# Reading an Arginine-Centred Epitope: An Antibody Fv Against a BrnT Toxin

## The arginine at the centre

The most distinctive feature of this site is a single arginine on a target helix, a long, positively charged side chain around which the antibody arranged several acidic groups. The target was a BrnT family toxin from *Luteibacter*, the toxin half of a bacterial toxin-antitoxin pair. The binder was an antibody Fv, made of a VH and a VL domain.

Target sequence: MTGPRFEWDDEKARKNLSKHGITFTSAAEVFKDAWVLEEPDDRDYSEHRHIAIGVANRQTLFVVFTPRGESIRLISARKAARHEFTRYWNNRLLHA

Starting Fv, VH then VL: VH: QVQLQQSGTELKKPGASVKISCKATGYPFKYYLMEWIKQRPGHGLEWIGEIFAAIGRINYNENFKGKATFTANTSSNTVYMQLSSLTSEDSAVYYCARVNLSGAMAYWGQGTLVTVSA VL: DIVMTQSQKFMSTSVGDRVSVTCKASQNSDYLVAWYQEKPGQSPKTLIYSNSKRQSGVPDRFTGSASGTDFTLTITNVQSEDLAEYFCQQYGSYPDTFGGGTKLEIK

Co-folded model of the target and the binder:
Amino acid sequence: MTGPRFEWDDEKARKNLSKHGITFTSAAEVFKDAWVLEEPDDRDYSEHRHIAIGVANRQTLFVVFTPRGESIRLISARKAARHEFTRYWNNRLLHA
Amino acid sequence: QVQLQQSGTELKKPGASVKISCKATGYPFKYYLMEWIKQRPGHGLEWIGEIFAAIGRINYNENFKGKATFTANTSSNTVYMQLSSLTSEDSAVYYCARVNLSGAMAYWGQGTLVTVSA
Amino acid sequence: DIVMTQSQKFMSTSVGDRVSVTCKASQNSDYLVAWYQEKPGQSPKTLIYSNSKRQSGVPDRFTGSASGTDFTLTITNVQSEDLAEYFCQQYGSYPDTFGGGTKLEIK
Repeated sequence: MTGPRFEWDDEKARKNLSKHGITFTSAAEVFKDAWVLEEPDDRDYSEHRHIAIGVANRQTLFVVFTPRGESIRLISARKAARHEFTRYWNNRLLHA
Repeated sequence: QVQLQQSGTELKKPGASVKISCKATGYPFKYYLMEWIKQRPGHGLEWIGEIFAAIGRINYNENFKGKATFTANTSSNTVYMQLSSLTSEDSAVYYCARVNLSGAMAYWGQGTLVTVSA
Repeated sequence: DIVMTQSQKFMSTSVGDRVSVTCKASQNSDYLVAWYQEKPGQSPKTLIYSNSKRQSGVPDRFTGSASGTDFTLTITNVQSEDLAEYFCQQYGSYPDTFGGGTKLEIK
């Protein structure tokens, strides 16, 4: 049984919690969601940033991350906006 | 055809409560967010909040927490909004609306007029 | 909360004209903006979503555009049935907020 390790900048994690109410420990749980939507972040090509939309702790989250070999570096996490929420749940419910 | 049918006009006294229904037909009801909107003359439109019936997710505008309560009956494809402790400020037309996949309101109910007067 | 301002509360035009209804957001953001038409005695109808995408069944004489915090609904070849109030809305950030509306009169 293997899963990715998670890493982050502690200052960014603290700012993220203050701004969005989401801990990076909680955000990491999105990657256990069998229905997670992952894709490249089309807003940032230089760092190969990705986004994940998935469920953690009964919330639908939008998580920005960078793959780092076998690790995942968390950049930011927030609750999904309405269009992100609808995209995730439409996909999950149509394919369940 | 997507159709949202709301309950009829309500005349209420201050301090009472009212429960407005919105019955959905023509689509897989519980798999789309349903929005509630308030329209007062001179105050334009206000977003009250939304409900996603498939998982019971509710999101209220902070200005309506404690005022509005959403429920759903998925067997009858109906969402409800209850307004409590009515005042004259609650006199308005209330709409339900279904969003599209981008999150915009795409289909609107016909509106429910609520009038609060002594 | 993001304030959406429609500075023109009333506009008057004639059949066949081109008219633009404007809406300004209070701050820069990645907005999703919609436009709604409310005819007398009818519920609102969605015209435009995602800044410039036309809702199914809406005539192509209705177009939406965005530049920074400025959003525009343009109606070309105005018809008598376009007599309505027009509202903008941002829905990219909670809570949704609406403009105050613009009433379009047709001579």

Residues are counted sequentially along each chain as shown, so the antibody numbers follow no standard antibody scheme. Every structure and every binding effect described here was calculated; none was measured.

The central arginine is the target's R82. In the starting model it formed salt bridges with VH E35, VH E50 and VL D96, and a hydrogen bond with the backbone of VH G103. VH L33 and VL Y94 lay against it. Further along the helical surface came an apolar stretch, the target's F85, W89 and L93, covered mainly by VH F52 and I55, with Y31 and R57 at its margins. The site therefore posed two problems at once: satisfying a buried charge and covering a greasy ridge.

Each candidate below was compared with the reference, meaning the best design up to that point.

## CDR-H1 and the tip of CDR-H3

The first candidate carried VH L33F. L33, in CDR-H1, touched both the target's R82 and F85, bridging the charged and apolar halves of the site. Note on L33F: predicted binding went up, and the mutation was kept in the new reference. F33 held the same two partners. Around it, the backbone of VH Y31 gained a hydrogen bond to N90, I55 reached F85, and F52 exchanged L93 for T86, while VH L101 and VL L32 lost their contacts with N90 and H83. The likely advantage was the broader aromatic face that phenylalanine offered to both F85 and the arginine side chain.

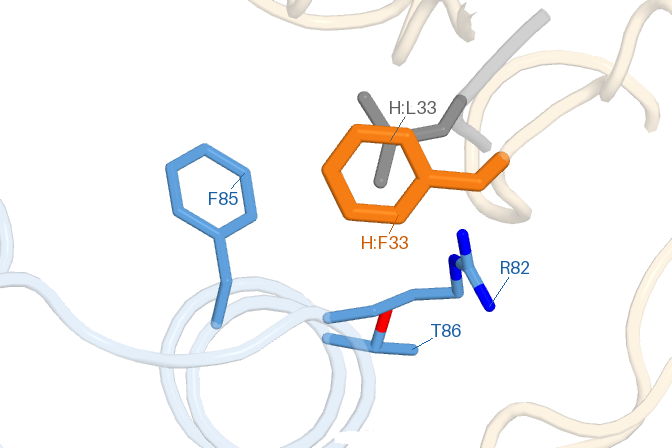
VH L33F, with the old side chain in gray, the new one in orange and the target's R82, F85 and T86 in blue. These views use one predicted model apiece and draw its polar contacts as dashes; some don't hold up in repeat predictions, and the text doesn't count them.

The next candidate, VH S102P, changed the tip of CDR-H3, where S102 made only marginal contact with the target's H83. The S102P variant looked, by prediction, like neither a better nor a worse binder than the reference, which stayed as it was. P102 kept the same slight contact with H83. A residue that contributed so little to the interface probably had little to lose or gain.

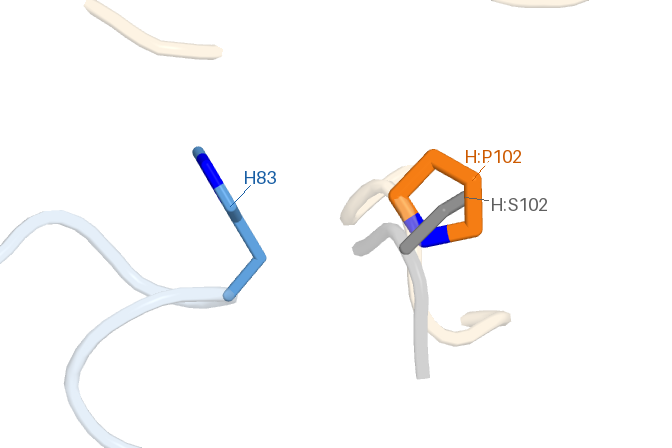
VH S102P beside the target's H83.

VH Y31L returned to CDR-H1. Y31 rested its ring against the target's L93, while its backbone hydrogen-bonded to N90. In terms of predicted binding, Y31L was an improvement over the reference, and it was carried forward. The backbone hydrogen bond survived, as it could when only the side chain changed. L31 still touched L93 and now reached L94 too, although F52 gave up T86. Leucine probably suited this leucine-lined patch because it is wholly apolar, whereas tyrosine carries a hydroxyl group.

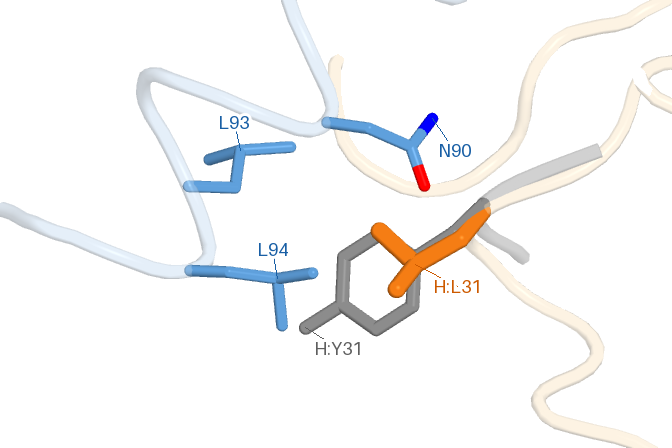
VH Y31L near the target's N90, L93 and L94.

## CDR-H2 and the walls around the arginine

VH R57E reversed a charge in CDR-H2. R57 had lain along the target's F85, using the carbon-rich part of its side chain. In terms of binding the target, R57E presumably made the binder superior to the reference, and it too was retained. E57 still lay against F85 and formed no salt bridge. Elsewhere, L31 added a contact with N90 and F52 regained L93. The plausible reason was general electrostatics: a negative charge should be more welcome than a positive one near a target surface that carries arginines.

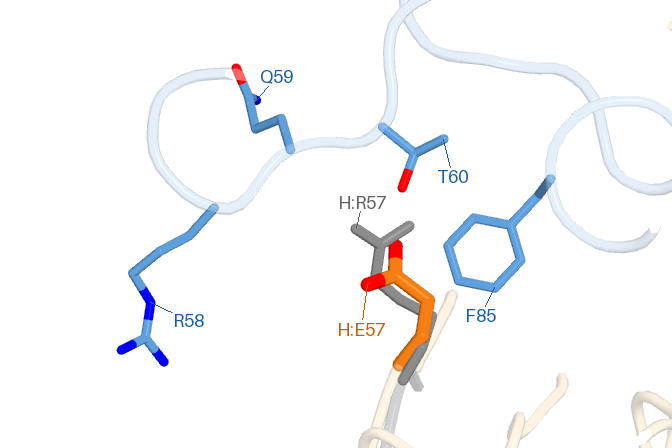
VH R57E with the target's R58, Q59, T60 and F85.

Another candidate combined two mutations, VH G103R + VL L32G. G103, in CDR-H3, gave its backbone hydrogen bond to the target's R82, and L32, in CDR-L1, brushed H83. For the mutant G103R + L32G, predicted target binding was greatly diminished, and the reference was kept. R103 lay against H83, but the backbone hydrogen bond to R82 was gone. G32 had no steady contact, while its neighbour VL Y31 met H83 and hydrogen-bonded to E84. F52 again swapped L93 for T86. Bringing a second positive charge close to R82 may have contributed, but the pair was tested together, so the loss could not be assigned to either mutation.

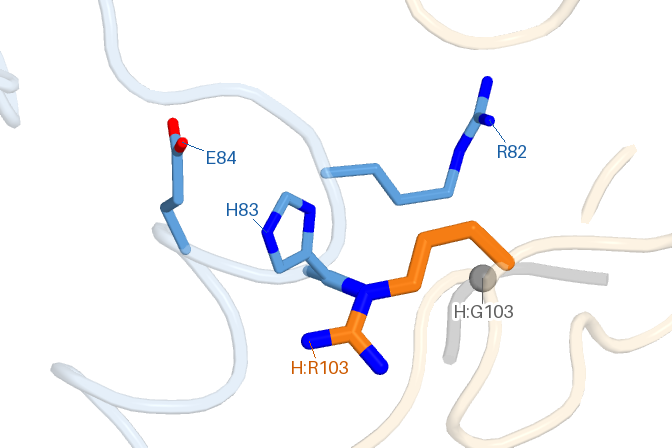
VH G103R near the target's R82, H83 and E84.

VL D96Q tested one of the acidic partners directly. D96, in CDR-L3, formed a salt bridge with the target's R82. Following D96Q, predicted binding to the target was strongly reduced, and the mutation was dropped. Q96 was not idle: it hydrogen-bonded to R82 and lay against it. Even so, VL Y94 lost its contact with R82, L31 lost N90, and F52 moved from L93 to T86. The simplest inference is that a neutral amide, though similar in polarity, could not replace the negative charge that had balanced the arginine.

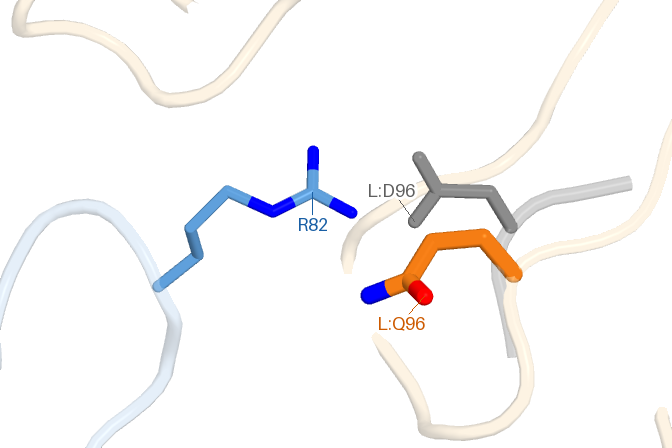
VL D96Q at the target's R82.

## The apolar ridge and its neighbours

VH I55V trimmed a side chain in CDR-H2. I55 covered the target's F85 and W89. Note on I55V: predicted binding stayed put, and the reference did not change. V55 covered the same two aromatic residues. Valine is slightly smaller than isoleucine but equally apolar, which probably explains why the exchange was so quiet.

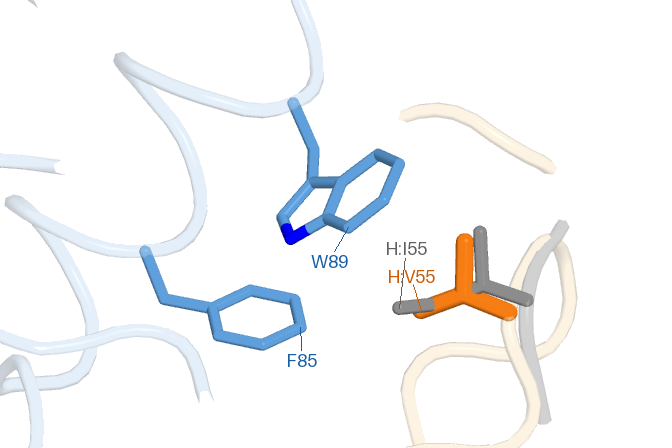
VH I55V over the target's F85 and W89.

A further pair, VH A54G + V99T, touched two loops. A54, in CDR-H2, only grazed the target's L93, whereas V99, in CDR-H3, lay against R82. The A54G + V99T variant looked, by prediction, like a better binder than the reference, and both mutations were carried forward. G54 and T99 kept the contacts of the residues they replaced, and the one new feature was I55 reaching L93. These contacts offer little explanation for the gain, and because the two changes arrived together, neither can claim it alone.

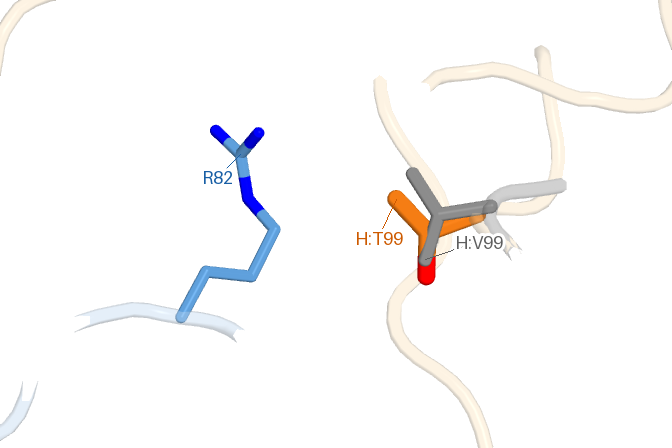
VH V99T against the target's R82.

VH F33W revisited the CDR-H1 position where phenylalanine now lay against the target's R82 and F85. In terms of predicted binding, F33W was neither a gain nor a loss relative to the reference, so phenylalanine stayed. W33 kept both contacts, and its side chain added hydrogen bonds to the backbone of R82 and to T86. On paper this was the richer set of contacts, yet it brought no predicted benefit. The contacts do not reveal what offset it. An aromatic ring seemed to suit this position, but a larger one was not better.

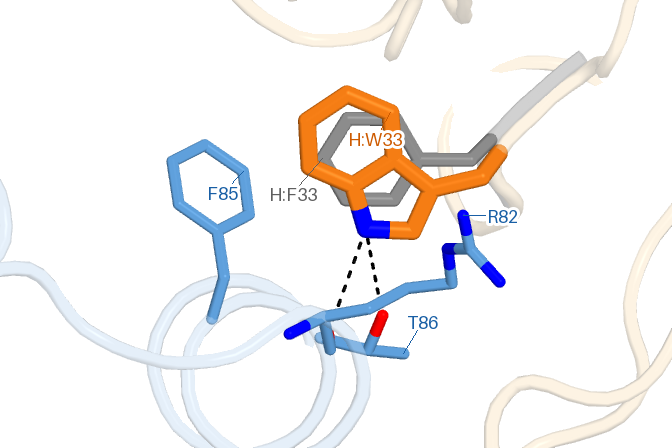
VH F33W with the target's R82, F85 and T86.

## The light-chain edge and the acidic cluster

VL L32F enlarged a CDR-L1 side chain that only skimmed the target's H83. In terms of binding the target, L32F presumably left the binder on par with the reference, which remained in place. F32 made the same glancing contact. Because the added ring found no new partner, its extra surface probably had little to act on.

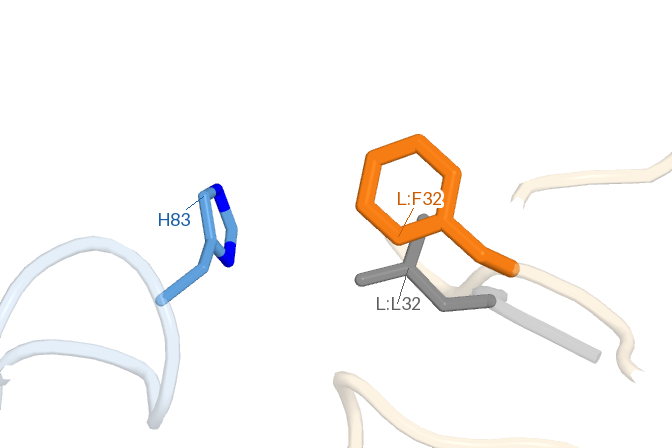
VL L32F near the target's H83.

The next candidate joined VH E35K + E57I. E35, in CDR-H1, formed a salt bridge with the target's R82, and E57, in CDR-H2, lay against F85. For the mutant E35K + E57I, predicted target binding was diminished, and the reference stood. K35 now placed a positive charge close to that of R82, and the backbone hydrogen bond from G103 disappeared. VL partly compensated, with Y91 hydrogen-bonding to R82 through its backbone and Y94 doing so as well. I57 still covered F85. Repulsion between like charges at position 35 is a likely contributor, though the loss of the acid at 57 cannot be excluded.

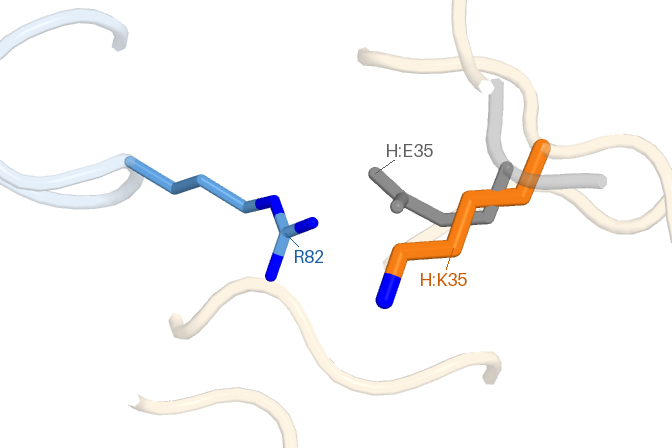
VH E35K at the target's R82.

VH G103Q placed a neutral side chain at the CDR-H3 glycine whose backbone hydrogen-bonded to the target's R82. Following G103Q, predicted binding to the target was reduced, and glycine was kept. The hydrogen bond persisted, and Q103 also lay against R82 and H83. The contact pattern therefore looked fuller, not poorer, and does not itself explain the loss. One cautious inference is that this tight spot had little room for any side chain.

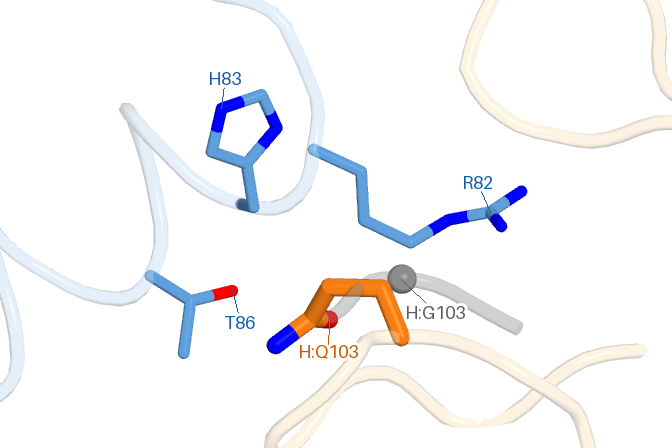
VH G103Q beside the target's R82, H83 and T86.

## The outer rim and the base of CDR-H3

VL D30S removed an acid from CDR-L1, at the edge of the interface, where D30 came only marginally near the target's R43. Note on D30S: predicted binding stayed where it was, and so did the reference. S30 had no steady contact with the target. Opposite charges can attract, but a pairing this loose probably contributed little, unlike the close salt bridges around R82.

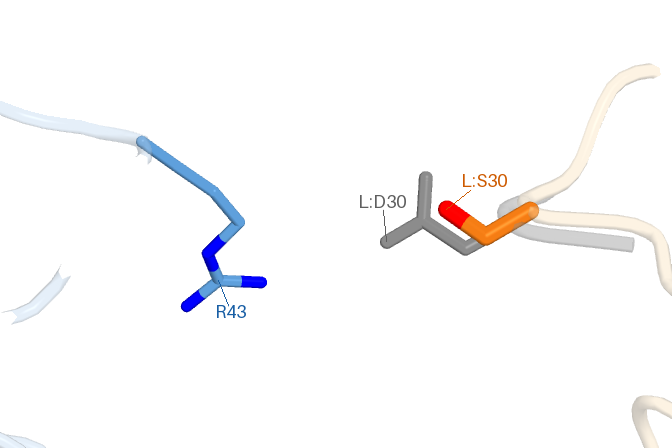
VL D30S near the target's R43.

VH T99G + VL Y91F changed both sides of the arginine. T99, in CDR-H3, lay against the target's R82, and Y91, in CDR-L3, made only slight contact with it. The T99G + Y91F variant looked, by prediction, like a worse binder than the reference, and neither mutation was adopted. G99 lost its contact altogether, F91 remained at the fringe, and I55 let go of L93. VL Y94 gained a hydrogen bond to R82. Losing the side chain at 99 is a reasonable suspect, but the two mutations were not separated.

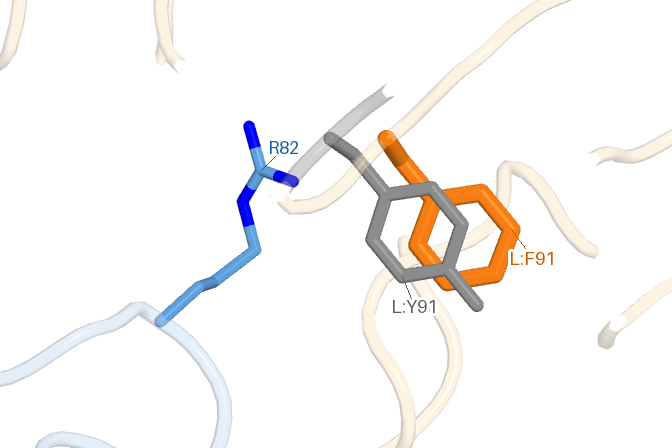
VL Y91F near the target's R82.

VH G103I put a branched apolar side chain at the same CDR-H3 glycine, which still supplied its backbone hydrogen bond to the target's R82. In terms of predicted binding, G103I was a step backward from the reference, and it was not kept. I103 had no steady contact with the target, and the hydrogen bond was lost. I55 also released L93, while L101 met T86. As with glutamine, bulk was the likely difficulty, here without any contact in return.

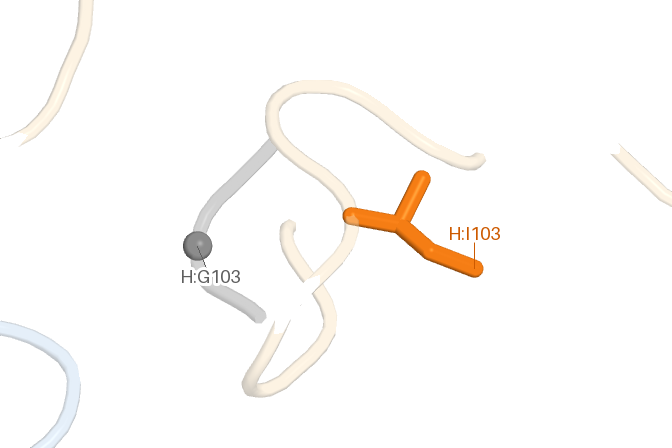
VH G103I, with the old binder laid onto the new pose and no target residue close enough to be drawn.

## The completed design

The best design overall was the reference that emerged from A54G + V99T. It combined five VH mutations, L33F, Y31L, R57E, A54G and V99T, with the original VL. It was predicted to bind far better than the starting Fv, and its interface was modelled with confidence. Whether it binds in reality remains unknown.

Final Fv, VH then VL: VH: QVQLQQSGTELKKPGASVKISCKATGYPFKLYFMEWIKQRPGHGLEWIGEIFAGIGEINYNENFKGKATFTANTSSNTVYMQLSSLTSEDSAVYYCARTNLSGAMAYWGQGTLVTVSA VL: DIVMTQSQKFMSTSVGDRVSVTCKASQNSDYLVAWYQEKPGQSPKTLIYSNSKRQSGVPDRFTGSASGTDFTLTITNVQSEDLAEYFCQQYGSYPDTFGGGTKLEIK

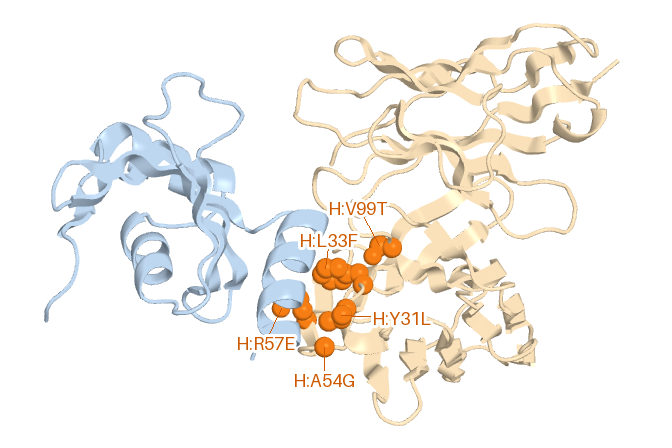
The whole final complex, with the target in pale blue, the binder in pale orange and the side chains that differ from the start as orange spheres.

## What this target wants from a binder

The predictions favored treating the target's R82 as the anchor and surrounding it with negative charge. VL D96 had the clearest support: replacing it with glutamine alone was predicted to be very costly, even though a hydrogen bond remained. VH E35 and E50 made the same kind of salt bridge. Lysine at 35 fared worse, but only alongside a second mutation, and E50 was never varied.

VH 103 favored glycine. Glutamine and isoleucine each lowered predicted binding on their own, and arginine did so in a pair. Since glutamine kept the backbone hydrogen bond, preserving that bond was evidently not enough. Nearby, VH 99 favored a modest side chain resting on R82, with threonine in the best design, although both changes there came in pairs.

Along the apolar ridge, the predictions favored an aromatic residue at VH 33, with phenylalanine and tryptophan equivalent, leucine at 31 facing L93 and L94, and a branched aliphatic residue at 55 over F85 and W89. VH F52 spanned the same ridge but was not tested. At VH 57, glutamate was favored over arginine, a reminder that a residue touching an apolar surface can also matter through its charge.

The loosely engaged positions, VH 102 and VL 30 and 32, tolerated the single changes tried and offered little leverage. The main things to avoid were added positive charge near R82, neutral substitutes for its close acidic partners, and side chains at VH 103. A longer list of contacts was no guarantee either: tryptophan at 33 and glutamine at 103 both added contacts without any predicted gain.